Mutating a minibinder against the transcriptional regulator YodB

The target was the HTH-type transcriptional regulator YodB from Fructilactobacillus.

Target sequence: MMKRQTSKDDETECLCSKFQEAFCILGKKWNGMIIESLLIGDSLRFGEIAKKNETCSDRVLTARLKELQKLKIVVRKTSPESTLIKYELTEKGRGLAPIMTDVHKWADKWCDGDK

Starting binder sequence: GPEDKEFVKKFFKDLFGDDDKEVEAIIAYYSGDKKSPKYKKLEDISDEQLEDLIELFETFKEAYKEADDGNKKAIKLLAKLIKMLKKELKKRRQ

Predicted starting complex, target first:
């Protein structure tokens, strides 16, 4: 409930460095949309993520997935039984689910969407 | 089996879907499928699109290599496509 409270670790009157790091992840264009796609779909091919994010170019989607993998938010899975490559959220990535739920609640109340 | 036109089309359809115009254009060009409505001459594809495709194909090739799980035909196909795209970009810089 108290999401305006910042970390108690920061005595310099600056935003907590952990909060800043988290917001740098969530504040990049497309990162939140990719995470939400994988929360909904669980395990998706590249093309399925792209289809859920039609205005995101393949170049940008590729770069964001690489970044999310480096951050250990997303994992890429292959199988010896097929040529499919699938993307899934890690435990760290799934930990963002409550945040996405609250984004939806806020958006339902305050955003018009272009309907 | 060896690479054939049907393997190439199915592989990329399964991976990228039907709606990726840039990928489909490259596949039609690579396959020599001039009757495809997606066919484009390589020279008509922008530098930015070629660079985007190179990065995309490099990413998947690297994924198959890192997994080391027997997808050698996919790796070989992606390597050939990357080489073709890089050759075209190099030609334009002369």
């Amino acid at each position: 409930m108290m999401k305006r409270q910042t970390s108690k670790d920061d005595e310099t009157e600056c935003l907590c460095s952990k909060f800043q790091e988290a917001f740098c992840i969530l504040g990049k264009k497309w990162n939140g949309m990719i995470i939400e796609s994988l929360l909904i779909g669980d395990s998706l091919r590249f093309g399925e993520i792209a289809k859920k994010n039609e205005t995101c170019s393949d170049r940008v989607l590729t770069a964001r997935l690489k970044e999310l993998q480096k951050l250990k938010i997303v994992v890429r899975k292959t199988s010896p039984e097929s040529t499919l490559i699938k993307y899934e959220l890690t435990e760290k990535g799934r930990g963002l689910a409550p945040i996405m739920t609250d984004v939806h609640k806020w958006a339902d109340k305050w955003c018009d969407g272009d309907k | 089996g060896p690479e054939d036109k049907e393997f190439v089309k199915k592989f990329f359809k399964d991976l990228f879907g039907d709606d990726d115009k840039e990928v489909e254009a490259i596949i039609a060009y690579y396959s020599g499928d001039k009757k495809s409505p997606k066919y484009k001459k390589l020279e008509d594809i922008s530098d930015e699109q070629l660079e985007d495709l190179i990065e995309l194909f490099e990413t998947f090739k690297e994924a198959y290599k890192e997994a080391d799980d027997g997808n050698k035909k996919a790796i070989k196909l992606l390597a050939k496509l990357i080489k073709m795209l890089k050759k075209e970009l190099k030609k334009r810089r002369q």

All structures and binding effects described here were computed, and only experiments could confirm them.

The first trial changed the binder's Tyr64 to Ala and Ala67 to Thr, a pair predicted to be very harmful. Tyr64, on the third helix, had packed against the target's Thr83 and Ile85 and hydrogen bonded to the Thr83 backbone, while Ala67, in the following loop, rested on the target's Thr78. The variant could not be placed reliably. Losing the aromatic ring and its hydroxyl seemed the likelier cause, although the mutations were not separated.

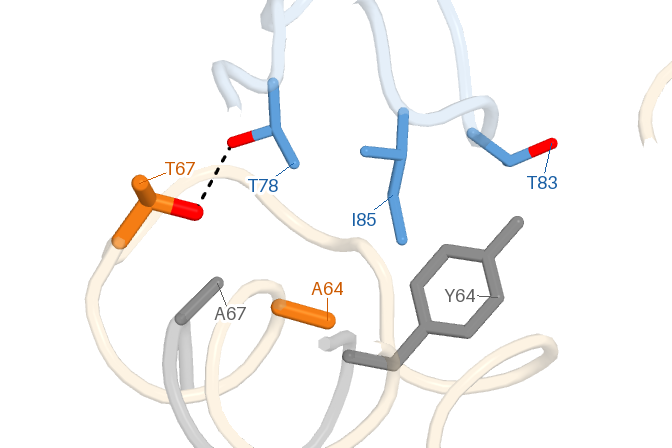
Tyr64 to Ala and Ala67 to Thr near the target's Thr78, Thr83 and Ile85, with old side chains gray, new ones orange and target residues blue. In every panel, a dashed line is a polar contact in that particular model; only those that persist from model to model count as bonds in the text.

Next came Glu55 to Ile with Asn71 to Arg, which was predicted to be harmful and left the binding mode uncertain. Glu55, on the third helix, had only grazed the target's Arg59, Thr62 and Lys66. Asn71, in a binder loop, had hydrogen bonded to the backbone of the target's Ser82 and packed against Thr83, a short-range fit that a long arginine might struggle to reproduce.

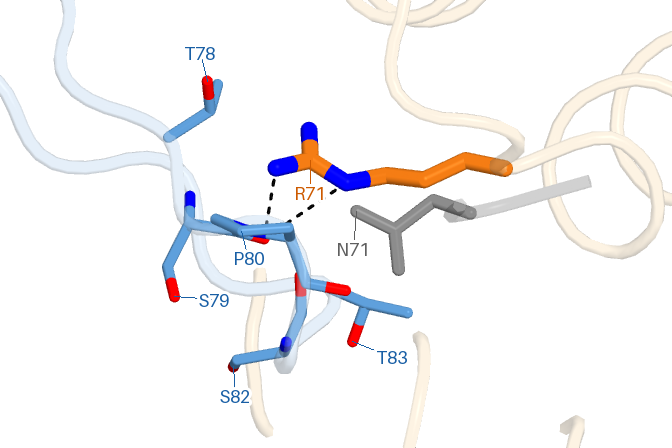
Asn71 to Arg beside the target's Thr78, Ser79, Pro80, Ser82 and Thr83.

Leu15 to Met and Asp52 to Tyr, in the third trial, were together predicted to be strongly harmful. Leu15, on the first helix, had packed on the target's Ile85 and shared a backbone hydrogen bond with Gly47. Asp52, on the third helix, had formed a salt bridge with the target's Arg59, which a neutral tyrosine could not retain. With no dependable model of the complex, the role of the methionine remained unclear.

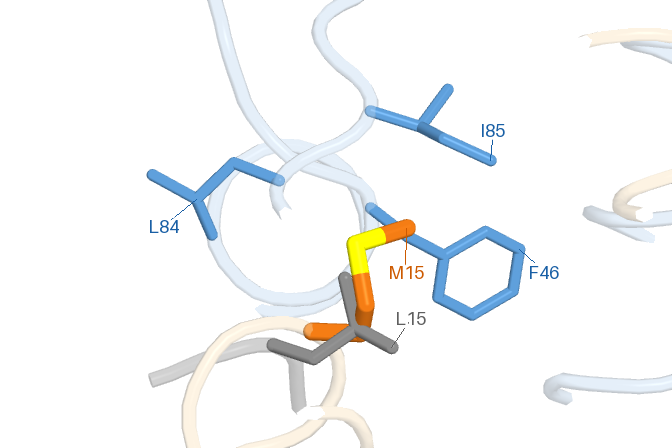
Leu15 to Met near the target's Phe46, Leu84 and Ile85.

The fourth trial combined Glu55 to Tyr with Glu66 to Gln, and the prediction was that this would be very harmful. Glu66, on the third helix, had made a salt bridge with the target's Arg76. No convincing pose emerged, perhaps because the binder had given up negative charge opposite a basic surface, or because tyrosine was too bulky at position 55.

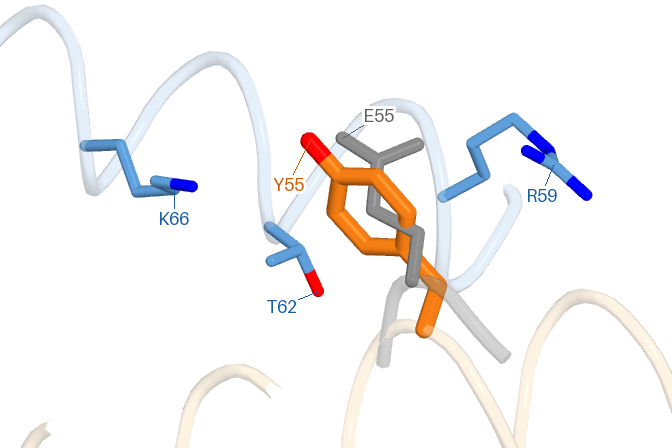
Glu55 to Tyr facing the target's Arg59, Thr62 and Lys66.

On its own, Asn71 to Tyr was predicted to be harmful in the fifth trial. The binder's placement again became uncertain. As with arginine, a large side chain had replaced the small amide that bonded to the backbone of the target's Ser82, suggesting that this spot suited a compact hydrogen-bonding group.

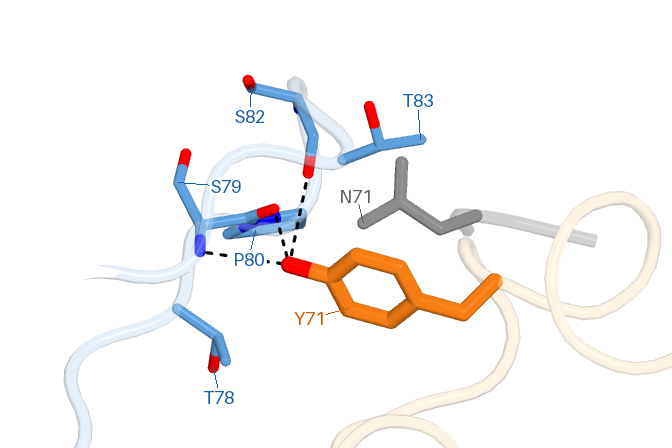
Asn71 to Tyr beside the target's Thr78, Ser79, Pro80, Ser82 and Thr83.

The sixth trial made Leu15 to Tyr and Phe60 to Tyr, a combination predicted to be severely harmful. Phe60, on the third helix, had lain against the target's Phe46 and Ile85, and Leu15 also touched Ile85. Two larger side chains may have crowded this hydrophobic patch or buried a hydroxyl without a partner, but the modelled complex was too uncertain to tell.

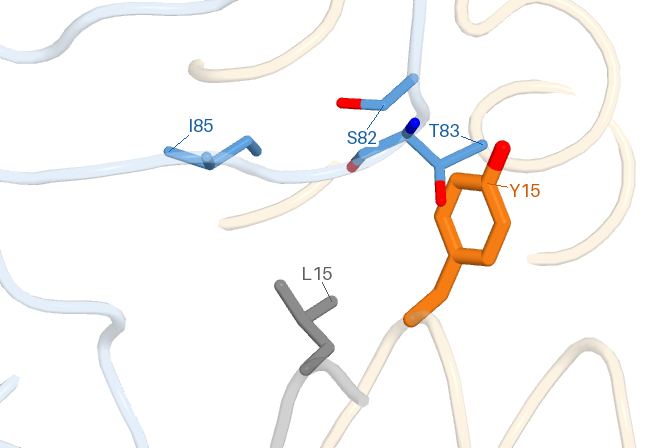
Leu15 to Tyr, with the variant laid onto the earlier design's pose, near the target's Ser82, Thr83 and Ile85.

Pairing Leu15 to Tyr with Leu56 to Ser in the seventh trial was also predicted to be very harmful, and gave no trustworthy pose. Leu56, on the third helix, had packed on the target's Phe46 and Asp58, and serine would supply little of that nonpolar surface. The recurrence of Tyr15 cast suspicion on bulk at that position without proving the case.

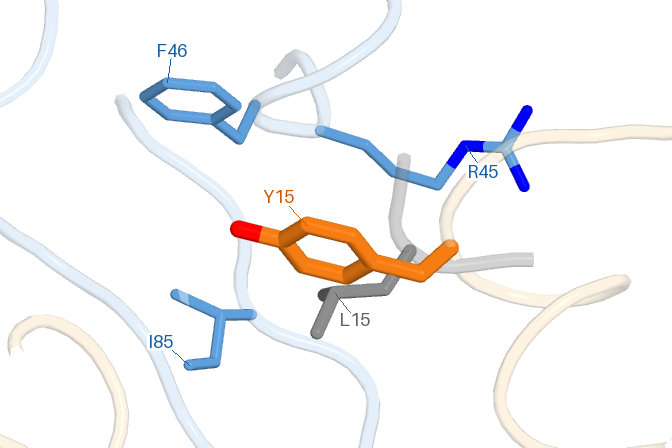
Leu15 to Tyr near the target's Arg45, Phe46 and Ile85.

The eighth trial, Asp52 to Glu, was predicted to be harmful. The charge was unchanged and the side chain just one carbon longer, yet the binder no longer settled into a clear position. The salt bridge and packing with the target's Arg59 may have depended on aspartate's shorter reach.

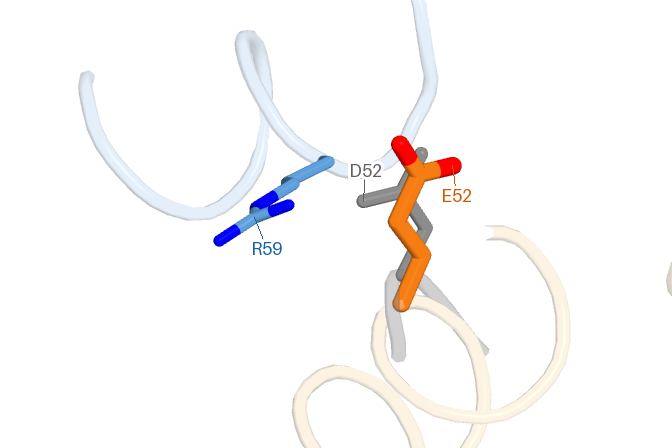
Asp52 to Glu opposite the target's Arg59.

In the ninth trial, Phe11 to Gln with Val23 to Arg was predicted to be harmful. Phe11, on the first helix, had packed on the target's Thr83, whereas Val23, on the second, only brushed the target's Asp58. Both mutations traded a hydrophobic side chain for a polar one, which could have disturbed the interface or the binder's own packing, and the pose became unreliable.

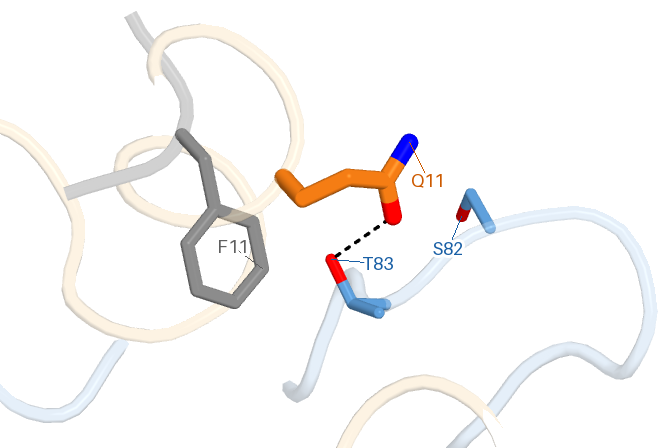
Phe11 to Gln near the target's Ser82 and Thr83.

Leu56 to Ile, the tenth trial, was predicted to be helpful and became the current lead. Leucine had touched the target's Phe46 and Asp58, while isoleucine packed on Asp58 and Arg59. The binder's Glu22 also came to pack on Asp58 and hydrogen bond to its backbone, although the binder's Thr59 lost contact with the target's Lys66. Branching closer to the backbone seemed to seat the helix a little differently while keeping the position hydrophobic.

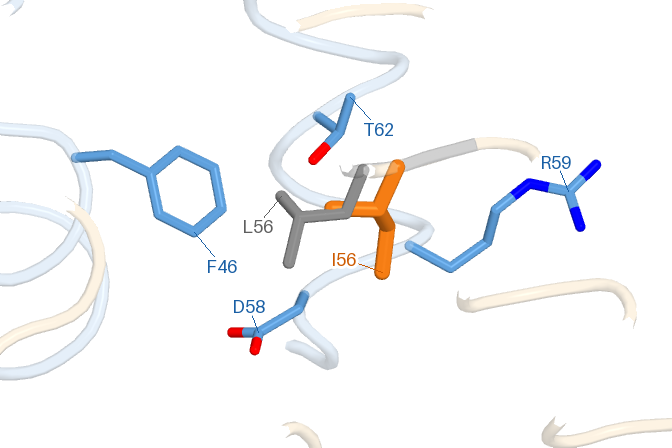
Leu56 to Ile among the target's Phe46, Asp58, Arg59 and Thr62.

From that design, the eleventh trial changed Asp14 to Glu and Ile56 to Thr, and was predicted to be highly harmful. Asp14, on the first helix, had packed on the target's Leu84. Threonine kept isoleucine's branching but was smaller and more polar, so it may have covered the target's Asp58 and Arg59 poorly. No well-defined complex was available to distinguish the two effects.

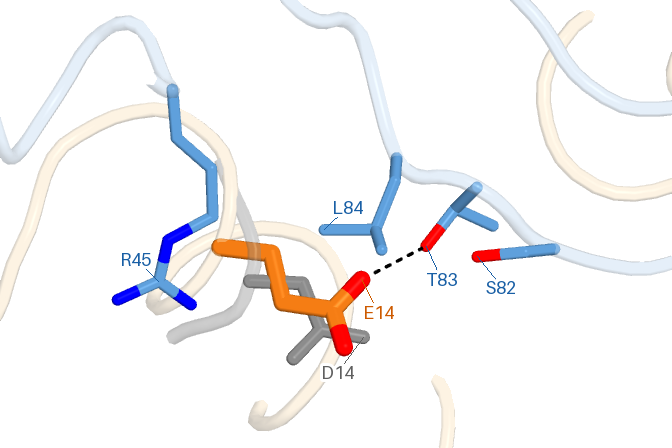
Asp14 to Glu near the target's Arg45, Ser82, Thr83 and Leu84.

For Asp14 to Lys with Glu55 to Gln, the twelfth trial, the predicted effect was again very harmful, with no credible pose. In the current lead, Asp14 lay against the target's Leu84 and Glu55 against its Arg59. The added positive charge may have been unwelcome near the target's arginines, though both replacements for Asp14 had also been longer, so size could have mattered too.

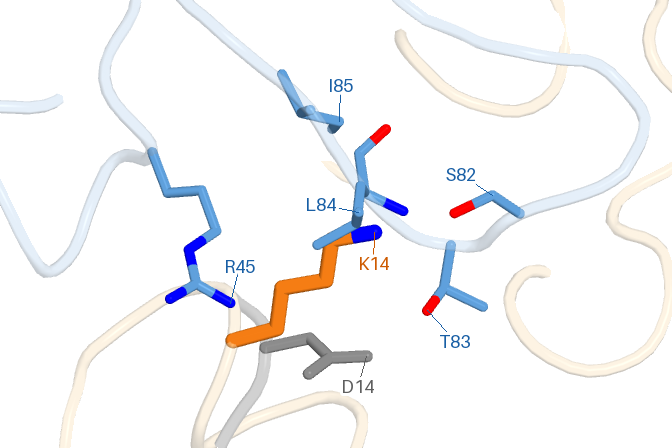
Asp14 to Lys, with the variant laid onto the earlier design's pose, near the target's Arg45, Ser82, Thr83, Leu84 and Ile85.

The thirteenth trial introduced Phe16 to Tyr and Ala63 to Asp, which were predicted to be very harmful. Tyr16, on the first helix, kept the contact with the target's Phe46 and reached Asp58. Asp63, on the third helix, still packed on the target's Arg76 and added salt bridges to it and Lys66. However, the binder's Phe60 shifted from the target's Ile85 toward Thr62, and its Glu22 lost the bond to the Asp58 backbone. The new charge pairs perhaps could not repay those losses and the cost of stripping water from polar groups.

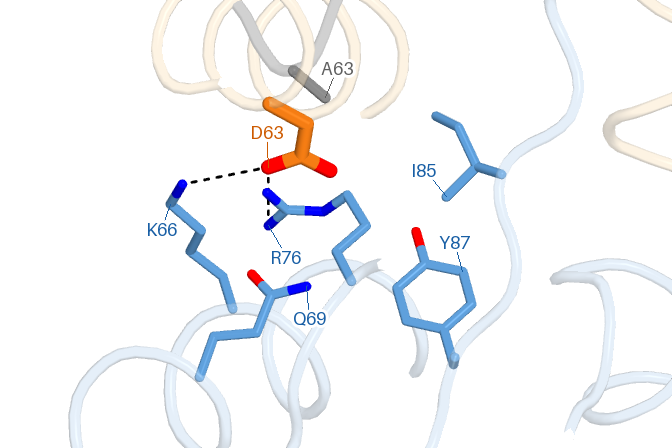
Ala63 to Asp among the target's Lys66, Gln69, Arg76, Ile85 and Tyr87.

Phe11 to Leu with Leu15 to Asn, in the fourteenth trial, was predicted to be helpful, and both were carried into the current lead. Leu11 still packed on the target's Thr83. Asn15 gave up leucine's packing on Ile85 but kept the backbone bond to Gly47 and added hydrogen bonds to the backbone of the target's Thr83 and Ile85. The binder's Asp14 also bonded to Thr83, its Glu55 paired with the target's Lys66, and its Thr59 backbone bonded to Arg76, while Ala67 eased away from the target's Thr78. A small amide plausibly suited this loop backbone better than leucine, methionine or tyrosine, although Leu11 may have contributed.

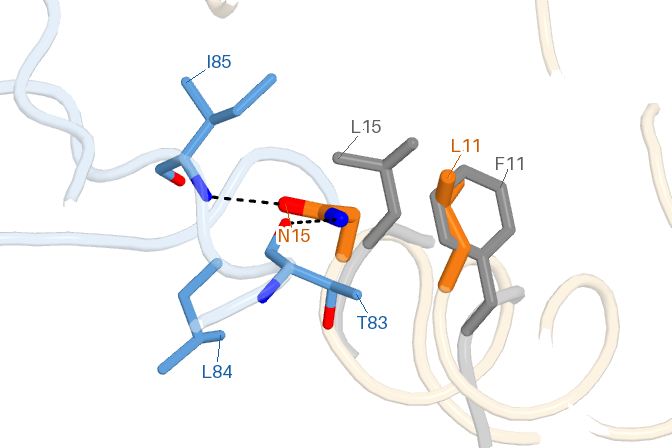
Leu15 to Asn and Phe11 to Leu beside the target's Thr83, Leu84 and Ile85.

The fifteenth trial, Phe7 to Asn with Asp20 to Tyr, was predicted to be strongly harmful. Phe7, on the first helix, had packed on the target's Thr83, and Asp20, in a loop, had sat near the like-charged Asp58 of the target. Neither replacement kept a stable contact, and the binder's Glu22 came away from Asp58 as well. Any relief of charge repulsion was apparently outweighed by the lost packing and hydrogen bonding.

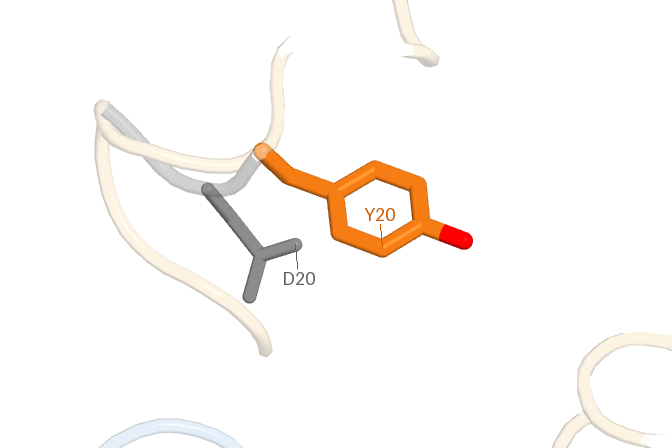
Asp20 to Tyr, with the old binder laid onto the new pose and no target residue close enough to be drawn.

In the sixteenth trial, Thr59 to Phe and Ala67 to Thr were predicted to be helpful, and the variant became the current lead. The binder's Thr59, on the third helix, had packed only on the target's Thr62. Phenylalanine spread across the target's Phe46, Thr62, Leu65, Lys66, Arg76 and Tyr87 while preserving the backbone bond to Arg76. Thr67 restored packing on the target's Thr78. The binder's Glu55 lost its salt bridge to Lys66, and its Glu66 exchanged a hydrogen bond to the target's Gln69 for packing on Arg76. Filling an underused pocket probably drove the gain, though neither mutation was tested alone. The tolerance of Thr67 also pointed to Tyr64 as the costly loss in the first trial.

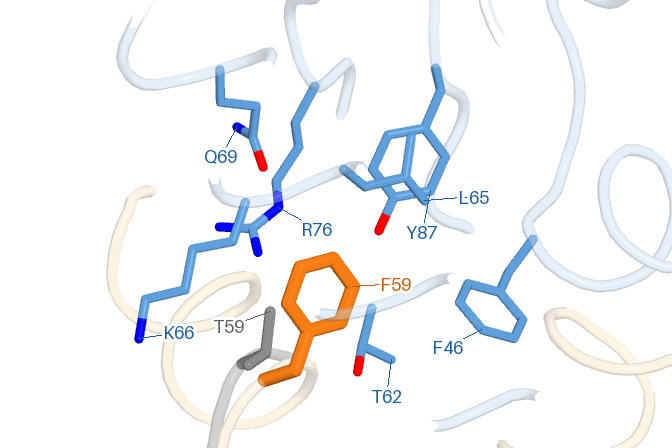
Thr59 to Phe among the target's Phe46, Thr62, Leu65, Lys66, Gln69, Arg76 and Tyr87.

Glu55 to Ile with Ala79 to Ser, the seventeenth trial, was predicted to be harmless but brought no gain, so neither was kept. Glu55 had packed on the target's Arg59, whereas isoleucine only skimmed Arg59 and Thr62. Position 79, on the binder's fourth helix, had no lasting target contact either way. The binder's Phe59 gained contact with the target's Gln69 and lost it with Phe46. Position 55 thus looked peripheral here, hinting that Arg71 had been the problem in the second trial.

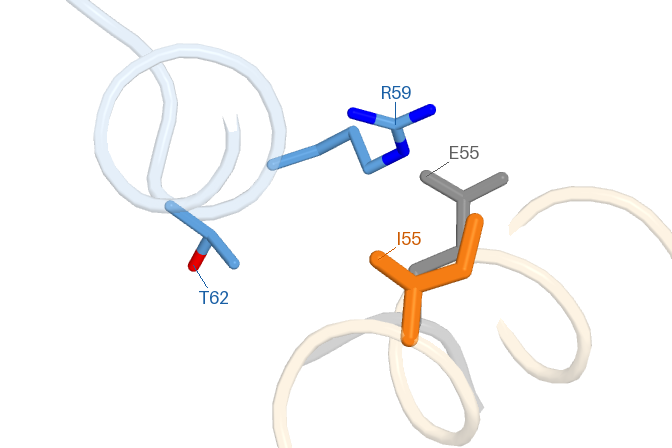
Glu55 to Ile near the target's Arg59 and Thr62.

The best design overall came from the sixteenth trial and carried Phe11 to Leu, Leu15 to Asn, Leu56 to Ile, Thr59 to Phe and Ala67 to Thr. It was predicted to bind far better than the start, with a confidently modelled interface.

Final binder sequence: GPEDKEFVKKLFKDNFGDDDKEVEAIIAYYSGDKKSPKYKKLEDISDEQLEDLIEIFEFFKEAYKETDDGNKKAIKLLAKLIKMLKKELKKRRQ

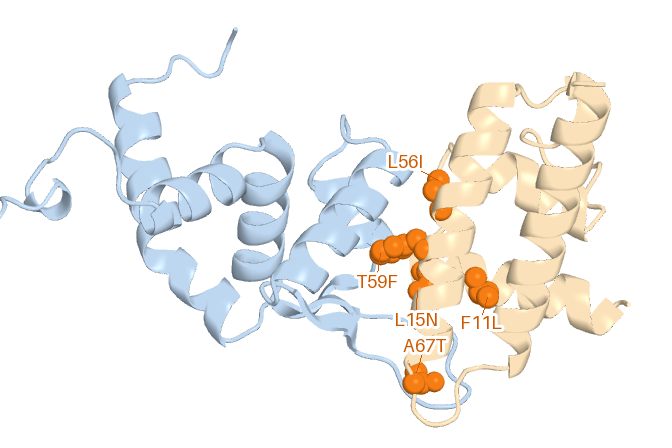
The whole final complex, with the target pale blue, the binder pale orange and the side chains that differ from the start as orange spheres.

Taken together, the predictions favored hydrophobic packing around the target's Phe46, with an aromatic ring at binder position 59 reaching toward Leu65 and Tyr87, and Phe16 and Phe60 alongside. Isoleucine was preferred at binder position 56, against the target's Asp58 and Arg59. Along the target's loop from Thr78 to Ile85, they favored backbone hydrogen bonds from the binder's Asn15, Tyr64 and Asn71, supported by packing from Phe7, Leu11, Asp14 and Thr67. The binder's Asp52 and Glu66 supplied the acidic partners for the target's Arg59 and Arg76.

The clearest things to avoid were a bulky residue at binder position 71 and even a slightly longer acid at 52. Less certainly, since the mutations came in pairs, the predictions disfavored longer side chains at 14 and 15, polar replacements at 7, 11 and 56, added hydroxyls at 16 and 60, a charge at 63, and removal of the ring at 64.